# Antibody against the pRiA4b ORF-3 family protein: a walk through the edits

The surface this antibody covers is a patch of neighbouring strands with loops at their edges. It is rich in positive charge, from lysines and arginines, but acidic residues sit among them, and a few tryptophans and other greasy side chains offer flat or oily places to rest. A binder here has to match charge closely, almost residue by residue.

The target is the plasmid pRiA4b ORF-3 family protein from *Clostridium estertheticum*, possibly one domain of it.

Target sequence: MRFALLCCKVSLRKGTWSKIQLSAHETLHDLHILIQQAFEFDDDHMYPLFMDGKPWSKNEFKCPIDYEGPCSDEVEIGELDLSEKQNSLYIFDYGDRWQFNIEVFEMKNEGND

Starting antibody, heavy then light variable domain: VH: EVQLVESGGGLVQPGGSLRLSCAASGFTSSSGEMHWVRQAPGKGLEWLGEIDSYNGLTDYADSVKGRFTISADTSKNTAYLQMNSLRAEDTAVYYCARDDHQNPDHGFYYWGQGTLVTVSS VL: DIQMTQSPSSLSASVGDRVTITCRASQDIFYDLAWYQQKPGKAPKLLIYSGDSLQSGVPSRFSGSGSGTDFTLTISSLQPEDFATYYCQQDEVYPITFGQGTKVEIK

A model of the two together, with the target as the first chain:
């Protein structure tokens, strides 16, 4: 599926969420930054993203300083095979393990809603 | 074969207490949320609260907050609903329900058969 | 609290009819809507989750659509076993809430 914009609901728990929009050319690291900003975190810990929504699964992208696997700054959102209603998991801080569910609720074509 | 079985329902006087149990079997994962839902005779469904089996956190509907307490014993795969200060309007069939343990936000796939609680003087 | 309003409250239809039930949320719930079927004396049964996703083992004549605030459950060809009450449910915001129900009677 091809799209220009990805629209996500990022949530910590029911009723605690933010809508985040990013372009297909932005990276998973850009998504991390947007989540940090939306929830007022200081971006002072490492984080993995699990695109299958399962914690600690093999379908993992790591923060850029890890260098030991697929890194979040080396993959554009448009390169992922994302679909509407897909859930992904973002864990911030390996110790405190802040868990954010990322649900794709809309994918927009260029110049279209 | 996943099963949820409620027990502990019965007749109780107003102001009384009752504890319901929801025994789970056939689940292979401890993750997920256990919910309590009731249905008064001839009425719709009312969510009462939940417990997250991973972290023990609970949430309650305002209608029962402060009177009902949800707990779990993971070693027995059992959730509990402690009901205190019961009122006539608490008369209902009480269900426990659980989401799919691998997809916890996909609605309540598993339901028990329900247990009747009657609050009458 | 999010109010879930179903329409109609009840309906009668013949076997083979297309039946449509609507559910309106009082605020945006994205796709966090489920549909349940409940027969007399039985626990509810999950039909649809996430607005339009058909639960495994549910007949394909059932379908869901919508997002945001307006959702629809459709039975494309009503069967005798579809006599039941249908409920929508949101789980986007605590407290989790159900619609008031739609009773479907078969003529």
């Amino acid at each position: 599926m091809r799209f220009a914009l990805l629209c996500c609901k990022v949530s910590l728990r029911k009723g605690t969420w933010s809508k985040i929009q990013l372009s297909a050319h932005e990276t998973l690291h850009d998504l991390h930054i947007l989540i940090q900003q939306a929830f007022e975190f200081d971006d002072d810990h490492m984080y993995p993203l699990f695109m299958d929504g399962k914690p600690w699964s093999k379908n993992e992208f790591k923060c850029p300083i890890d260098y030991e696997g697929p890194c979040s700054d080396e993959v554009e959102i448009g390169e992922l095979d994302l679909s509407e209603k897909q859930n992904s998991l973002y864990i911030f801080d390996y110790g405190d393990r802040w868990q954010f569910n990322i649900e794709v609720f809309e994918m927009k074509n260029e110049g279209n809603d | 074969e996943v099963q949820l079985v409620e027990s502990g329902g019965g007749l109780v006087q107003p102001g009384g207490s009752l504890r319901l149990s929801c025994a789970a079997s056939g689940f292979t994962s401890s993750s997920g949320e256990m919910h309590w839902v009731r249905q008064a005779p001839g009425k719709g469904l009312e969510w009462l609260g939940e417990i997250d089996s991973y972290n023990g956190l609970t949430d309650y509907a305002d209608s029962v907050k402060g009177r009902f307490t949800i707990s779990a014993d993971t070693s027995k795969n059992t959730a509990y609903l402690q009901m205190n200060s019961l009122r006539a309007e608490d008369t209902a069939v009480y269900y426990c329900a659980r989401d799919d343990h691998q997809n916890p936000d996909h609605g309540f796939y598993y339901w028990g058969q329900g247990t009747l609680v009657t609050v009458s003087s | 609290d999010i109010q879930m309003t179903q329409s109609p409250s009840s309906l009668s239809a013949s076997v083979g009819d297309r039946v449509t039930i609507t559910c309106r949320a009082s605020q945006d719930i994205f796709y966090d809507l489920a549909w349940y079927q409940q027969k007399p004396g039985k626990a509810p049964k999950l039909l649809i989750y996430s607005g339009d996703s058909l639960q495994s083992g549910v007949p394909s004549r059932f379908s869901g659509s919508g997002s945001g605030t307006d959702f629809t459950l459709t039975i494309s060809s009503l069967q005798p076993e579809d006599f039941a009450t249908y409920y929508c449910q949101q789980d986007e915001v605590y407290p989790i809430t159900f619609g008031q129900g739609t009773k479907v009677e078969i003529k």

The prefixes H: and L: mark the antibody's heavy and light chains, and residues without a prefix belong to the target. Numbers run straight along each chain, so they differ from standard antibody numbering. On the target, K9, R13, K14, K19 and K85 supply positive charge, E84 and E103 negative charge, and W17, W98 and F105 aromatic surface.

Every complex here is a computed model, and every verdict on binding is a prediction drawn from such models, not a measurement. Whether any of these antibodies binds in reality is unknown. The starting antibody, the first incumbent, has no reliably modelled placement on the target, so its contacts cannot be read.

## L:F30I

The binder is altered by L:F30I, in CDR-L1. Its predicted grip on the target is thereby loosened, and the incumbent stays. The edit trades an aromatic ring for a smaller, branched greasy chain. Neither version yields a trustworthy placement, so no contact explains the result.

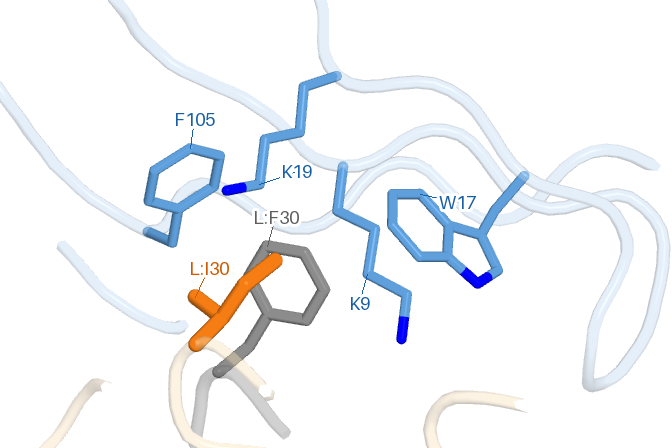
L:F30I in close-up, with the old side chain gray, the new one orange and the target's K9, W17, K19 and F105 blue. Throughout, dashed lines are the polar contacts of just the one model drawn; the description keeps to bonds found in a majority of the models.

## H:D59P + L:S53G + L:E92K

H:D59P + L:S53G + L:E92K in the binder is expected to lower affinity for the target, so none of the three is kept. They sit in CDR-H2, CDR-L2 and CDR-L3. Two remove an acid, and one of those puts a lysine in its place. On a surface this basic, that is a plausible handicap, but the models show no dependable contacts and cannot divide the blame.

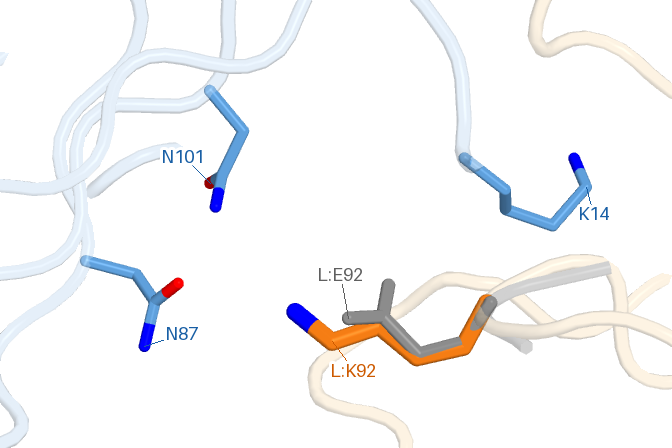
L:E92K in close-up, the old binder laid onto the new pose, with the target's K14, N87 and N101.

## H:D59N + L:F30Y + L:G51L

H:D59N + L:F30Y + L:G51L in the binder, when compared with the incumbent, produces looser predicted binding, and the incumbent stays. H:D59N removes a charge but keeps a similar size, L:F30Y adds a hydroxyl to the ring, and L:G51L gives CDR-L2 a greasy side chain where it had none. The placement is again unreliable, so the cause stays open.

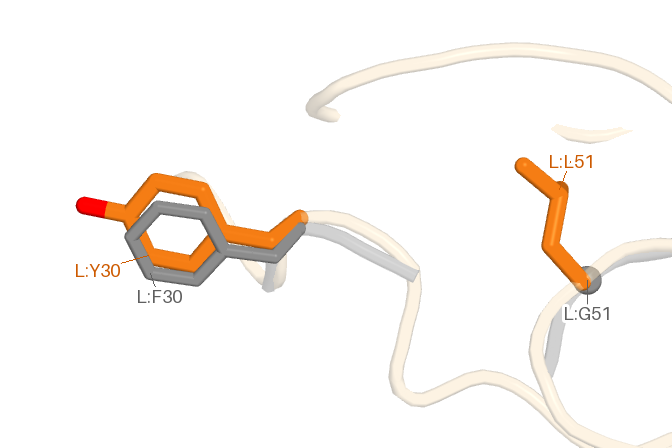
L:F30Y and L:G51L in close-up, the old binder laid onto the new pose, with no target residue close enough to be drawn.

## H:D105V

The binder is altered by H:D105V, in CDR-H3. Its predicted grip on the target is thereby tightened, and the edit is carried forward. An acid gives way to a small greasy side chain, yet H:V105 makes no lasting contact with the target. The contacts therefore don't explain the gain. With this edit in place, though, the incumbent's contacts elsewhere can be read.

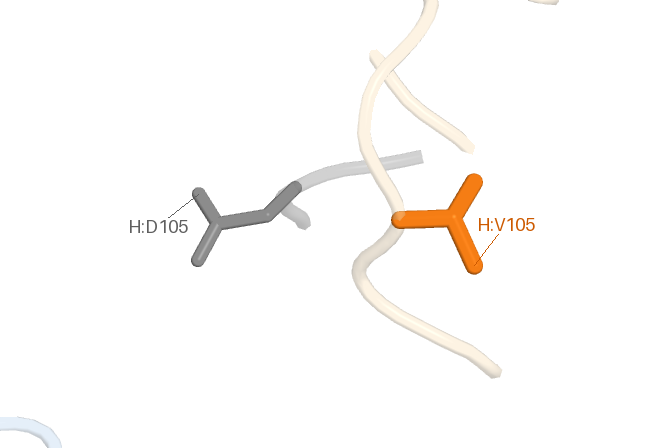
H:D105V in close-up, the old binder laid onto the new pose, with no target residue close enough to be drawn.

## L:D32Y

L:D32Y in the binder is expected to raise affinity for the target, and it joins the incumbent. In CDR-L1, L:D32 forms a salt bridge with K9 but also sits close to E103, which carries the same negative charge. L:Y32 hydrogen-bonds to both residues and rests against both. The likely reason is that a neutral, polar ring suits a mixed-charge spot better than an acid does.

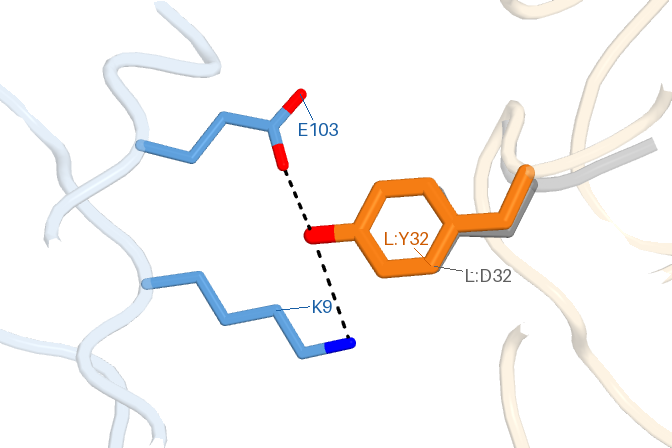
L:D32Y in close-up, with the target's K9 and E103.

## H:N103Y + L:F30I

H:N103Y + L:F30I in the binder, when compared with the incumbent, produces looser predicted binding, so neither edit is kept. In CDR-H3, H:N103 has no lasting contact, whereas H:Y103 lies against N87. L:F30 leans on K9, W17 and K19, and L:I30 touches F105 instead. The whole pose shifts: H:E33, H:D52 and H:P104 gain contacts with K14, R13 and N101, while H:Y54 leaves P55 and Q99, and L:E92 loses a hydrogen bond to W17. The losses may outweigh the gains, but the two edits can't be separated.

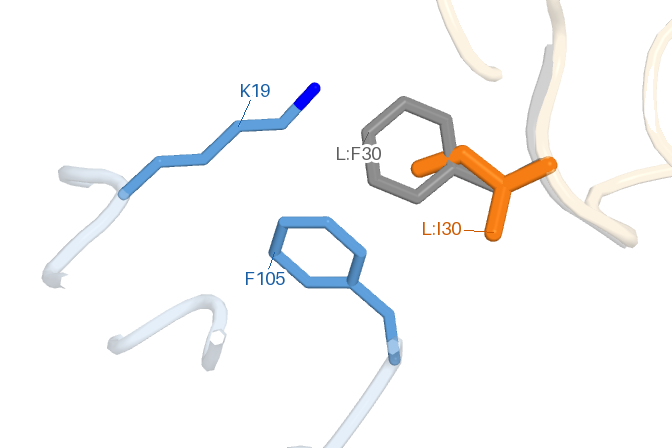
L:F30I in close-up, the old binder laid onto the new pose, with the target's K19 and F105.

## H:H106F + L:V93D

The binder is altered by H:H106F + L:V93D. Its predicted grip on the target is thereby loosened by a wide margin, and the incumbent stays. In CDR-H3, H:H106 hydrogen-bonds to E103, which phenylalanine's side chain cannot do. In CDR-L3, L:V93 only grazes K14 and G15. The new pair has no dependable pose. The lost hydrogen bond is a reasonable suspect, though the contribution of L:V93D is unknown.

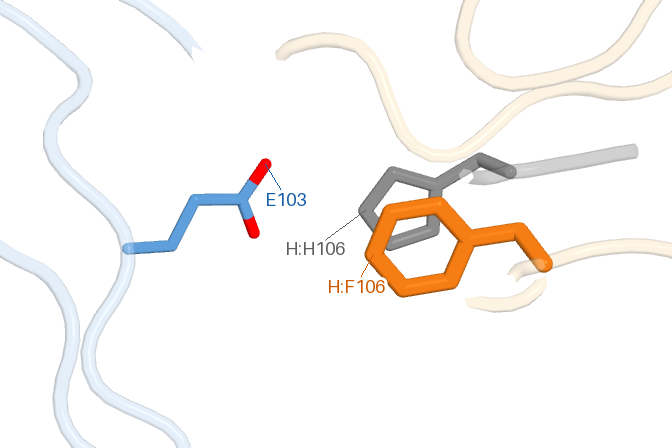
H:H106F in close-up, with the target's E103.

## H:H106E + L:Y32D

H:H106E + L:Y32D in the binder is expected to lower affinity for the target, and by a large amount, so both are dropped. H:H106 and L:Y32 each hydrogen-bond to E103 in the incumbent. The edits replace both with acids, and the modelled placement falls apart. Like charges repel, so extra negative charge near E103 is the probable trouble, with the two shares unresolved.

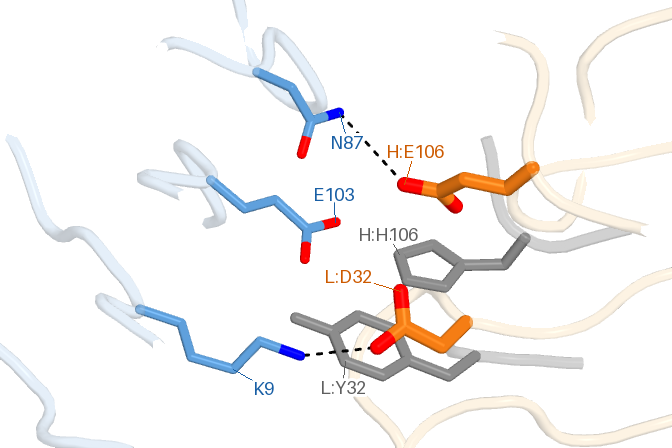
H:H106E and L:Y32D in close-up, with the target's K9, N87 and E103.

## L:F30I + L:Y94L

L:F30I + L:Y94L in the binder, when compared with the incumbent, produces tighter predicted binding, and both edits are carried forward. L:I30 trades K9, W17 and K19 for F105, as it does beside H:N103Y. In CDR-L3, L:Y94 rests on K14 and L:L94 on G15. The pose shifts again: H:E33 now hydrogen-bonds to the backbone of K14, and H:D52 reaches R13, at the cost of H:Y54's contacts with P55 and Q99 and L:E92's bond to W17. Acids meeting basic residues may account for part of the gain, but neither edit can claim it alone.

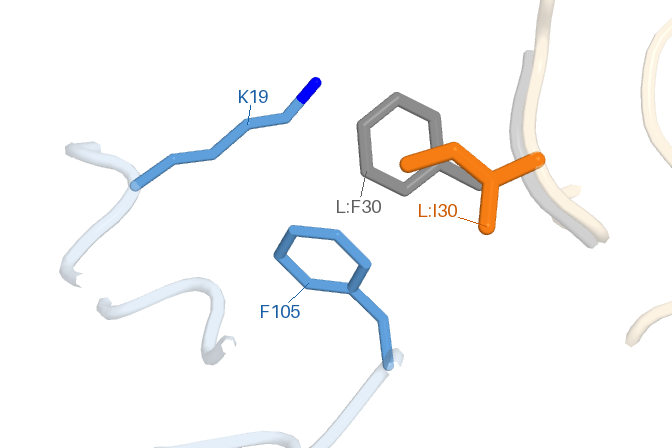
L:F30I in close-up, the old binder laid onto the new pose, with the target's K19 and F105.

## L:Y31E

The binder is altered by L:Y31E, in CDR-L1. Its predicted grip on the target is thereby greatly loosened, and the incumbent stays. L:Y31 lies against K85, E103 and F105, and hydrogen-bonds to E103 and to the backbone of V104. With glutamate there, no reliable pose remains. The edit stands alone, so the loss is its own, probably because it swaps a ring for a negative charge beside E103.

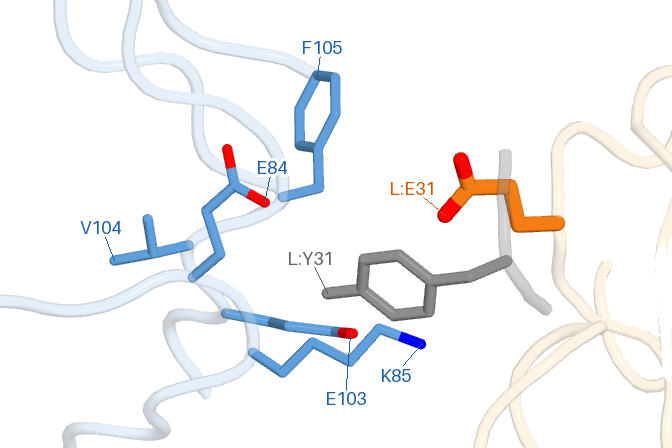
L:Y31E in close-up, with the target's E84, K85, E103, V104 and F105.

## H:N103Y + L:S53D

H:N103Y + L:S53D in the binder is expected to raise affinity for the target, and both edits join the incumbent. H:N103 merely brushes N87, while H:Y103 lies firmly against it. In CDR-L2, L:S53 hardly meets K85, while L:D53 forms a salt bridge with it. Elsewhere, H:L57 gains a backbone hydrogen bond to R13 and H:P104 a contact with N101, while H:D52 leaves R13. Opposite charges at K85 offer a natural explanation, though the two edits arrive together.

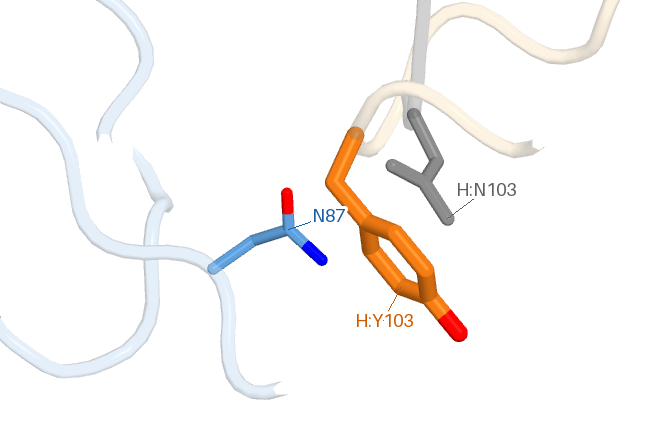
H:N103Y in close-up, with the target's N87.

## H:N55Y + L:E92D + L:I96L

H:N55Y + L:E92D + L:I96L in the binder, when compared with the incumbent, produces tighter predicted binding, and all three are carried forward. In CDR-H2, H:N55 scarcely touches R13, whereas H:Y55 rests on L12 and W98 and hydrogen-bonds to the backbone of Q99. L:D92 keeps what L:E92 has: salt bridges with K9 and K19, and a backbone hydrogen bond to K9. L:I96 has only a faint contact with K14, and L:L96 has none that lasts. H:D52 regains R13 as H:L57 gives up its hydrogen bond there. The new tyrosine contacts are the likeliest source of the gain, but no candidate tests them alone.

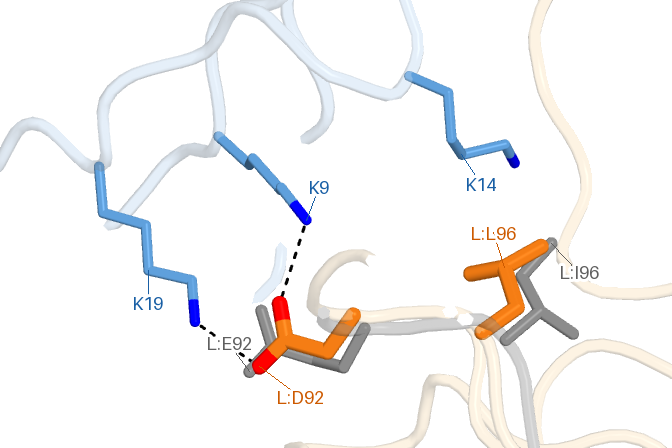
L:E92D and L:I96L in close-up, with the target's K9, K14 and K19.

## H:Y103N + L:Y31E

The binder is altered by H:Y103N + L:Y31E. Its predicted grip on the target is thereby loosened by a wide margin, and the incumbent stays. H:N103 loses the contact with N87. L:Y31 touches E84, K85, E103 and F105 and hydrogen-bonds to E103 and the backbone of V104, but L:E31 keeps only K85. A new hydrogen bond from H:Y54 to the backbone of D96 doesn't make up for this. L:Y31E is also costly when tried alone, so it probably matters here, and what H:Y103N adds is unclear.

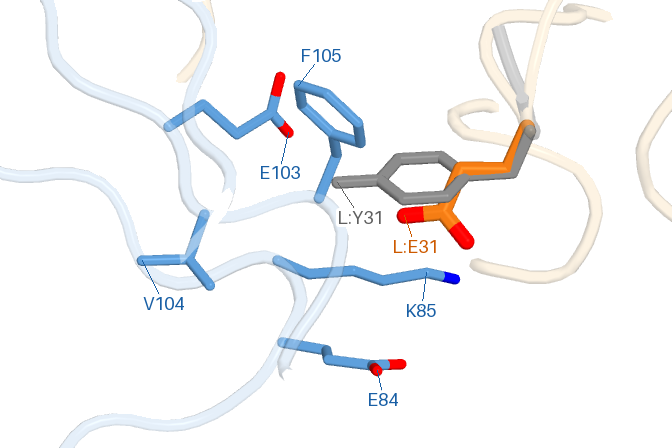
L:Y31E in close-up, with the target's E84, K85, E103, V104 and F105.

## H:Y54L + L:L94W

H:Y54L + L:L94W in the binder is expected to lower affinity for the target, and by a large amount, so neither is kept. H:Y54 hydrogen-bonds to the backbone of R97. Leucine's side chain cannot, and H:L54 finds no lasting contact. L:L94 rests on K14 and G15, but L:W94 only on G15. H:D52 gains a salt bridge with R13, yet H:E33 leaves R13 and H:Y55 leaves L12 and W98. The lost hydrogen bond is a plausible contributor, though the edits aren't separated.

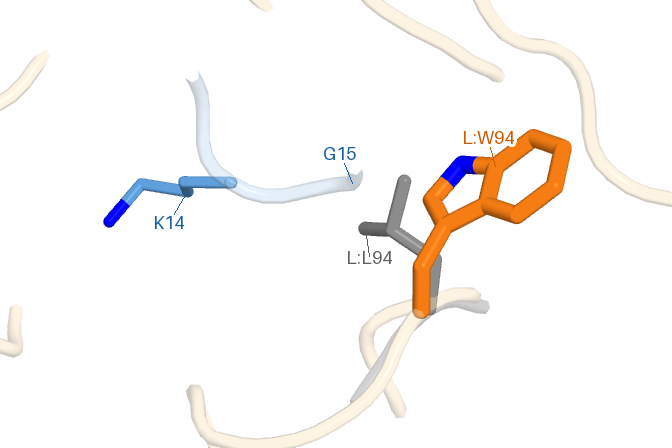
L:L94W in close-up, with the target's K14 and G15.

## The final antibody

The best design is the incumbent set by H:N55Y + L:E92D + L:I96L. It also carries H:N103Y, H:D105V, L:F30I, L:D32Y, L:S53D and L:Y94L. It is predicted to bind far better than the starting antibody, and its modelled interface is confident.

Final antibody, heavy then light variable domain: VH: EVQLVESGGGLVQPGGSLRLSCAASGFTSSSGEMHWVRQAPGKGLEWLGEIDSYYGLTDYADSVKGRFTISADTSKNTAYLQMNSLRAEDTAVYYCARDDHQYPVHGFYYWGQGTLVTVSS VL: DIQMTQSPSSLSASVGDRVTITCRASQDIIYYLAWYQQKPGKAPKLLIYSGDDLQSGVPSRFSGSGSGTDFTLTISSLQPEDFATYYCQQDDVLPLTFGQGTKVEIK

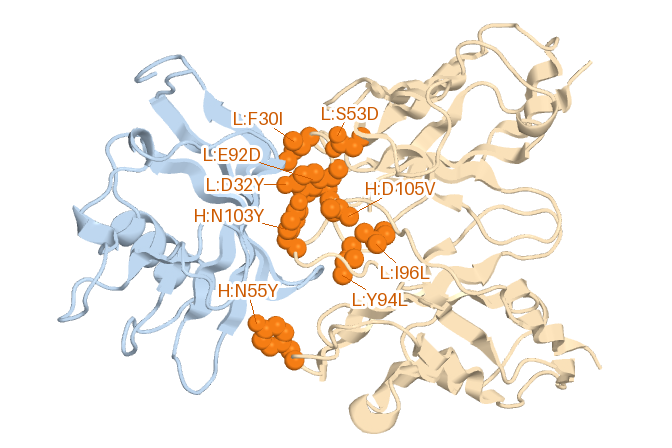
The whole final complex, with the target pale blue, the binder pale orange and the side chains that differ from the start as orange spheres.

## What this target wants from a binder

The predictions favor acids where the target is basic. In the final model, H:E50 and H:D59 pair with R13, L:D52 and L:D53 with K85, L:D91 with K14, and L:D92 with K9 and K19. Both candidates that replace H:D59 rank worse, though always with other edits and without readable contacts. At L:92, aspartate appears in a gain and lysine in a loss, each in company.

Around E103 they favor neutral side chains that can hydrogen-bond: L:Y31, L:Y32 and H:H106. Glutamate at L:31 is the clearest thing to avoid, since it fails alone as well as in a pair. Phenylalanine or glutamate at H:106 also looks risky, but each is tried only alongside another edit.

On the heavy chain, tyrosines at 54, 55 and 103 serve the R97 backbone, the L12 and W98 surface, and N87. The evidence for H:Y103 is mixed, because it appears in one losing pair and one winning pair. L:I30 is similar: it loses alone in the starting antibody and beside H:N103Y, but wins beside L:Y94L, so its value seems to depend on its surroundings. Finally, H:V105 helps by itself without a lasting contact, a reminder that contacts don't explain every predicted gain.